Reshaping an antibody against a bacterial nuclease

The target is a nuclease from a Gammaproteobacteria bacterium: MLAKSIYKIEAVKNIYSGDDLILLLDLGHDGLYRLTRCRLVGVDAPSTFNNDNEEAINLKNFVSKALNSSSDAYVEVSSYLNNSWLVTLYTKDKETQAYISLNQVLINNGYVFNKRPR

The starting binder is an antibody Fv, numbered sequentially along each chain: VH: QVQLVQSGGEVKKPGASVKVSCKASGYDIEFYYLSWVRQAPGQGLEWMGWIYPGLRKTNYEQKFQGRVTMTTDTSTGTAYMELRSLTSDDTAVYYCARSLYGSNPGKDISGMDVWGQGTTVTVSS VL: DIQLTQSPDSLAVSLGERATINCKSSQSLYDSTFGKNALAWYQQKPGQPPKLLIYWASTRYSGVPDRFSGSGSGTDFTLTISSLQAEDVAVYYCQQDYSNPWTFGGGTKVDIK

The site spans target helices bearing Phe62, Lys65 and Asn109, and a neighboring stretch of strand and loop from Asp93 to Ser101. All structures and binding effects here are computed, and however plausible, none has been measured.

The first candidate is heavy-chain R56Y, in CDR-H2, where the arginine rests against target Asn58 and hydrogen-bonds to it. The variant's predicted hold on the target is weaker. It has no reliable pose, so we can only guess that a rigid ring suits this polar spot less well.

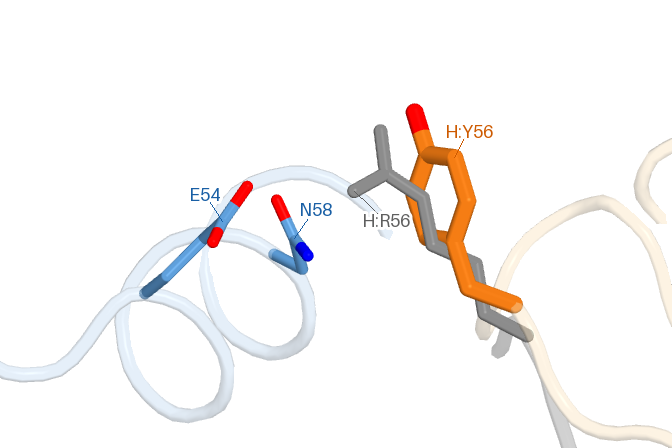
Heavy-chain R56Y near target Glu54 and Asn58, with the old side chain gray, the new one orange and target residues blue. Only one of the repeated predictions is pictured each time, with dashes for its possible hydrogen bonds; the text counts only contacts that most of the models share.

Heavy-chain K107G removes a CDR-H3 lysine that only grazes target Ala98 and Tyr99. It appears to improve predicted binding and becomes the running best. The glycine makes no lasting contact, but heavy-chain Tyr101 now leans on target Asp93, while heavy-chain Asn104 leaves target Tyr90. Shedding a long, little-used side chain may let the loop settle differently.

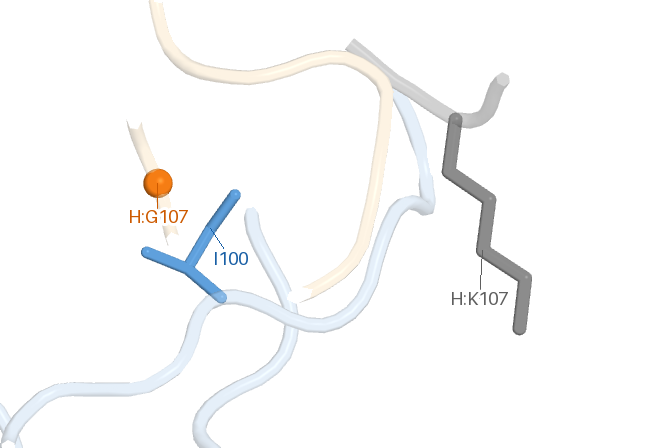
Heavy-chain K107G beside target Ile100, with the old binder laid onto the new pose.

Heavy-chain Y52W enlarges a CDR-H2 ring that lies against target Phe62 and Val105. With this mutation, the binder is expected to bind far worse. No trustworthy pose emerges. The patch is hydrophobic, but tryptophan may be the wrong size or shape for it.

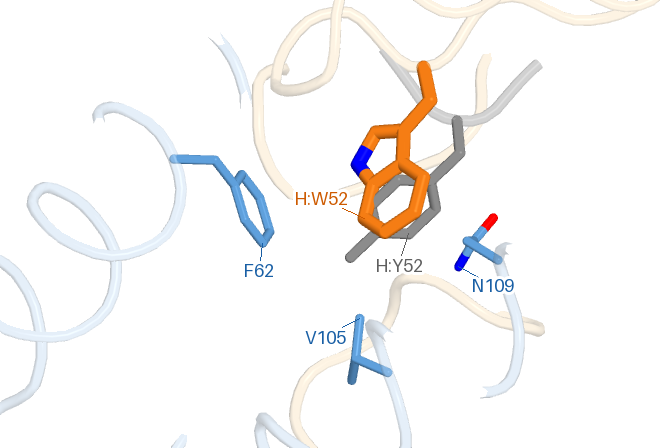
Heavy-chain Y52W with target Phe62, Val105 and Asn109.

Next come heavy-chain D28E, E30Y and F31V, in CDR-H1. Both acids form salt bridges with target Lys65, and the phenylalanine covers target Phe62, Lys65 and Ala66. Against the running best, this variant loses heavily on predicted affinity, and its placement is uncertain. Removing a charge and shrinking a ring could both hurt, but the three effects cannot be separated.

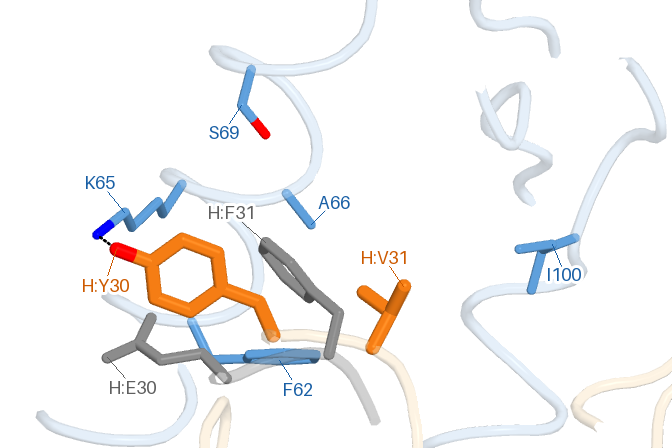
Heavy-chain F31V and E30Y with target Phe62, Lys65, Ala66, Ser69 and Ile100.

Heavy-chain L55V shortens a CDR-H2 leucine nestled among target Phe62, Leu106, Asn109 and Tyr111. Relative to the running best, it is likely to be very detrimental to binding. The pose is unresolved, but valine, which branches closer to the backbone, probably cannot fill the same hydrophobic space.

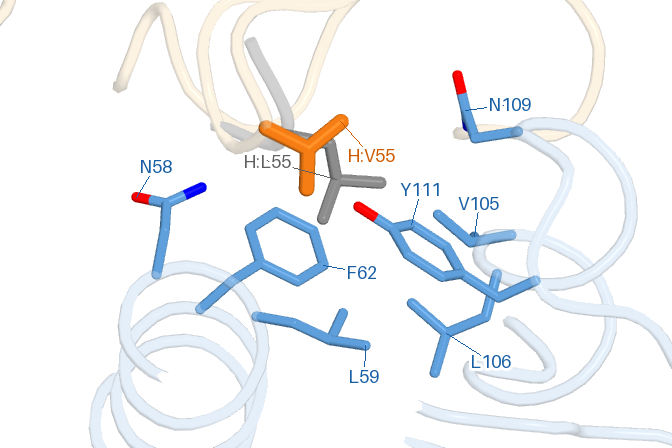
Heavy-chain L55V laid onto the earlier pose, among target Leu59, Phe62, Leu106, Asn109 and Tyr111.

Heavy-chain R56G is paired with heavy-chain Y101L. In the running best, the arginine touches target Asn58 and forms a salt bridge with target Glu54, while the CDR-H3 tyrosine sits against target Asp93 and Ile100. Following these mutations, the binder is predicted to bind much more weakly. There is no dependable pose, and with two sets of contacts altered, neither mutation can be singled out.

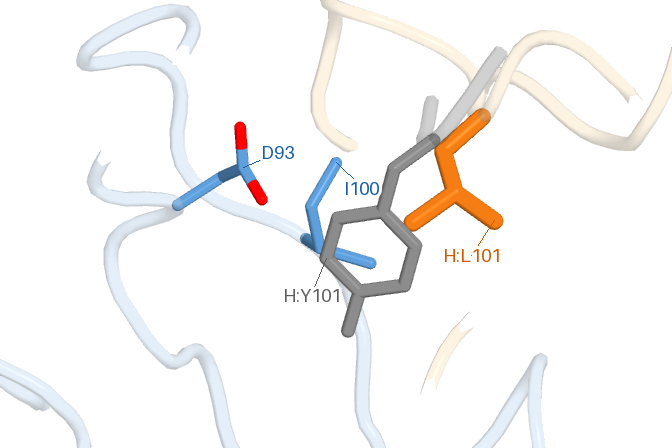
Heavy-chain Y101L beside target Asp93 and Ile100.

Another candidate combines heavy-chain Y32F, R56P and S103V. The tyrosine hydrogen-bonds to target Asp93, the arginine engages target Glu54 and Asn58, and the serine has no regular partner. The modelled hold is far weaker, with no settled pose. Phenylalanine lacks the hydrogen-bonding hydroxyl and proline restricts the backbone, so there is more than one suspect.

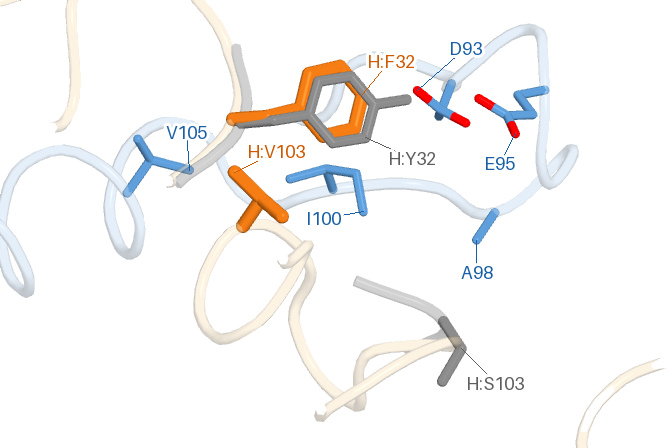
Heavy-chain S103V and Y32F laid onto the earlier pose, near target Asp93, Glu95, Ala98, Ile100 and Val105.

Heavy-chain R56Q puts a neutral amide in place of the arginine facing target Glu54 and Asn58. It appears to impair predicted binding severely, leaving the pose in doubt. Glutamine cannot form the salt bridge, which may matter in this version of the binder, though that is only an inference.

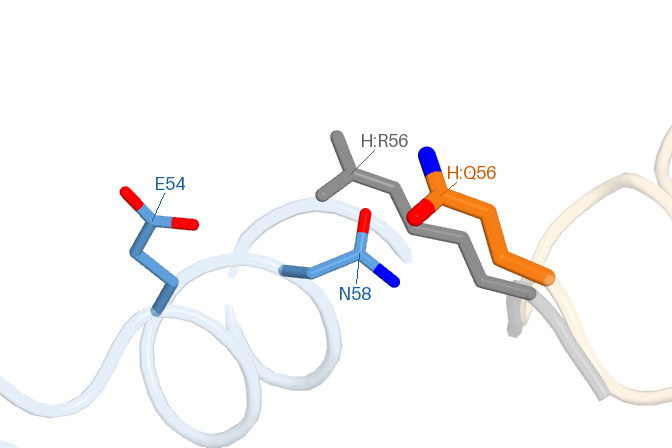
Heavy-chain R56Q beside target Glu54 and Asn58.

Heavy-chain Y33S, R98K and G106S arrive together. The tyrosine hydrogen-bonds to target Asn109, the arginine pairs with target Glu95, and the glycine skims target Tyr99, Ser101 and Gln104. If all three are made, the binder is expected to bind far worse. It cannot be placed reliably. Serine lacks tyrosine's reach, lysine offers a different geometry from arginine, and the glycine position may have little spare room. Any of these could contribute.

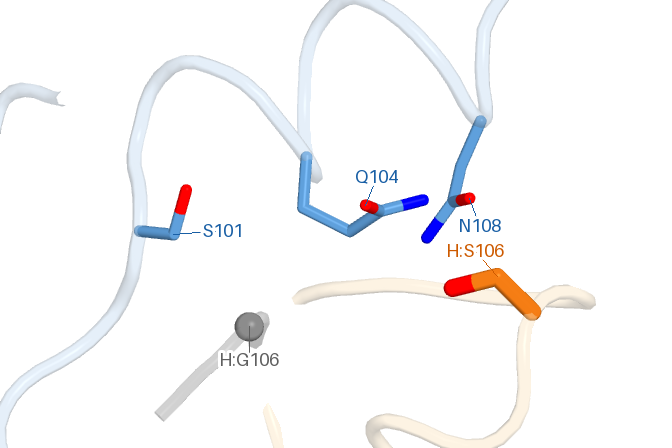
Heavy-chain G106S laid onto the earlier pose, near target Ser101, Gln104 and Asn108.

Heavy-chain Y101H, S103N and S110G all fall in CDR-H3. The tyrosine contacts target Asp93 and Ile100, while neither serine has a consistent partner. This variant beats the running best on predicted affinity, and all three mutations carry forward. The histidine brushes target Asn108, the asparagine brushes target Gln104 and Asn108, and the glycine has no stable contact. Firmer gains appear elsewhere, as heavy-chain Val2, Tyr32 and Leu100 settle against target Glu95, Asp93 and Ile100, respectively. The trio may help by reseating the loop and its neighbors.

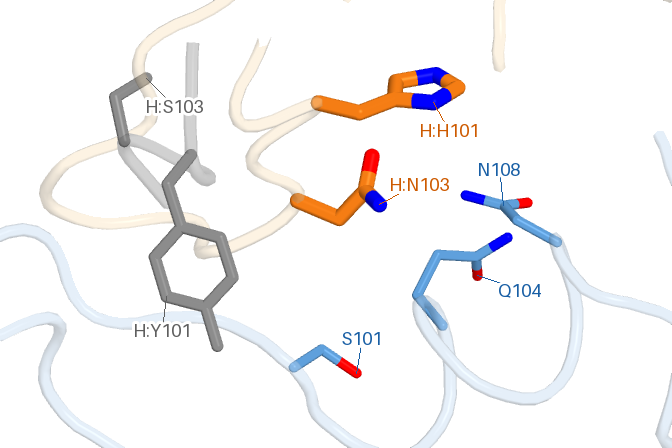
Heavy-chain Y101H and S103N near target Ser101, Gln104 and Asn108, with the old binder laid onto the new pose.

Heavy-chain Y52T replaces the ring now touching target Phe62, Val105 and Asn109. It is likely to be highly detrimental to binding. Threonine touches and hydrogen-bonds to target Asn109 but loses both hydrophobic partners. Heavy-chain Tyr33 also gives up its bond to that asparagine, and the new packing by heavy-chain Val2 and Tyr32 disappears. Since tryptophan fared badly too, this patch seems to want a ring of about tyrosine's size.

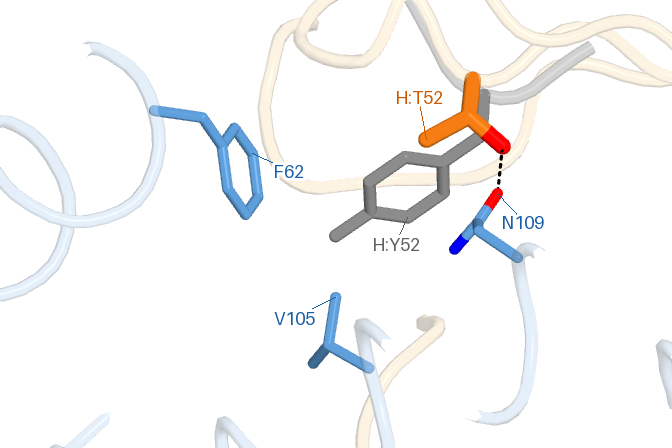
Heavy-chain Y52T with target Phe62, Val105 and Asn109.

Heavy-chain Y33R and G54W are tried with light-chain N100M. The tyrosine hydrogen-bonds to target Asn109, the glycine's backbone bonds to target Asn58, and the CDR-L3 asparagine has no persistent contact. Afterward, the binder is predicted to bind much more weakly, with no convincing pose. A bulky tryptophan could crowd the CDR-H2 turn, and arginine may not reproduce the tyrosine's bond, but neither idea is tested alone.

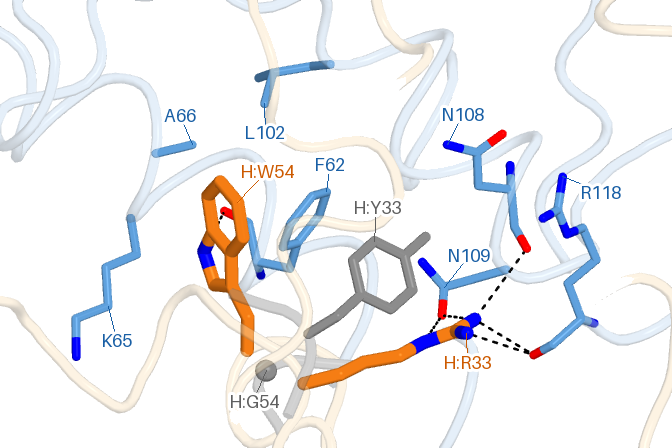
Heavy-chain G54W and Y33R with target Phe62, Lys65, Ala66, Asn108 and Asn109.

Heavy-chain R56G returns, now with light-chain F34S. Here the arginine touches and hydrogen-bonds to target Asn58, and the CDR-L1 phenylalanine rests on target Gln104. The variant's predicted hold is stronger, making it the running best. Neither new residue keeps a contact. Heavy-chain Tyr27 gains packing on target Glu95, and heavy-chain Asp108 on target Tyr99. Meanwhile, heavy-chain Asp28, Tyr32 and Gly54 lose polar links to target Lys65, Glu95 and Asn58, respectively.

The binder may be shifting toward the target's strand, though the contacts do not fully explain the gain, and neither mutation can claim it alone. Heavy-chain Arg56 is evidently dispensable in this setting, so its earlier replacements may have suffered from their own shapes, their companion mutations or the different CDR-H3.

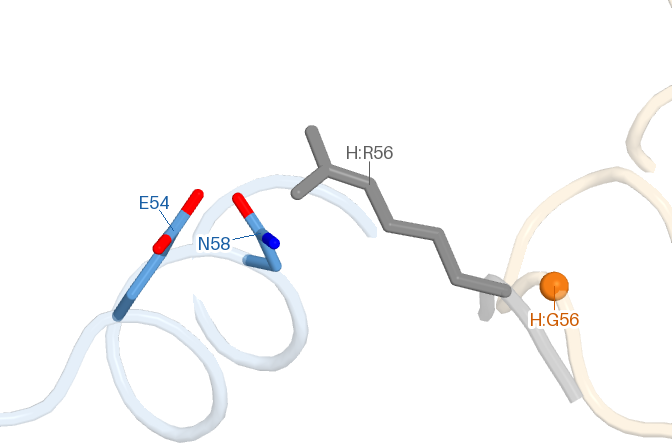
Heavy-chain R56G beside target Glu54 and Asn58.

Heavy-chain G107R and D108N alter adjacent CDR-H3 residues. The glycine lightly touches target Tyr99 and Ile100. The aspartate lies against target Ala98 and Tyr99, and hydrogen-bonds to the Tyr99 backbone, including through its own backbone. The pair appears to impair predicted binding sharply and is not kept. The arginine only grazes target Asn108, and the asparagine loses the strand. Heavy-chain Asp28 regains its salt bridge to target Lys65, but heavy-chain Val2 and Tyr27 leave target Glu95, and heavy-chain Phe31 leaves target Ser69. A long side chain at heavy-chain 107 may displace the loop, consistent with K107G, although the lost acid could matter too.

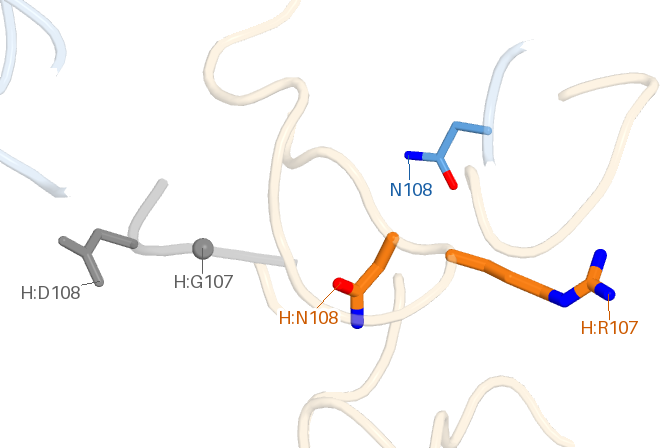
Heavy-chain D108N and G107R near target Asn108, with the old binder laid onto the new pose.

The overall best carries heavy-chain R56G, Y101H, S103N, K107G and S110G, plus light-chain F34S. It is predicted to bind far better than the start, with a confidently modelled interface.

Its sequence is: VH: QVQLVQSGGEVKKPGASVKVSCKASGYDIEFYYLSWVRQAPGQGLEWMGWIYPGLGKTNYEQKFQGRVTMTTDTSTGTAYMELRSLTSDDTAVYYCARSLHGNNPGGDIGGMDVWGQGTTVTVSS VL: DIQLTQSPDSLAVSLGERATINCKSSQSLYDSTSGKNALAWYQQKPGQPPKLLIYWASTRYSGVPDRFSGSGSGTDFTLTISSLQAEDVAVYYCQQDYSNPWTFGGGTKVDIK

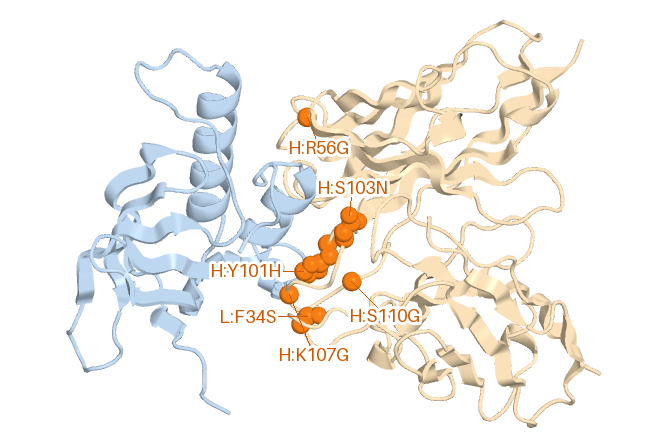
The final complex, with the target pale blue, the binder pale orange and side chains that differ from the start as orange spheres.

For this target, the predictions favor hydrophobic cover around its Phe62, supplied by heavy-chain Phe31, Tyr52 and Leu55. The last two have the clearest support: avoid resizing the tyrosine or shortening the leucine. The best model also pairs heavy-chain Glu30, Lys57 and Arg98 with the opposite charges of target Lys65, Glu55 and Glu95, while heavy-chain Tyr32 and Tyr33 hydrogen-bond to target Asp93 and Asn109. These look worth keeping, though none was changed alone.

Along the target strand from Ala98 to Ser101, the predictions favor a close-fitting CDR-H3, with heavy-chain Leu100 and His101 against target Ile100, and heavy-chain Gly106 and Asp108 bonding to the target backbone. Keep heavy-chain 107 small, and avoid judging a residue only by what it touches, since each predicted gain here comes with new contacts at positions that were not mutated.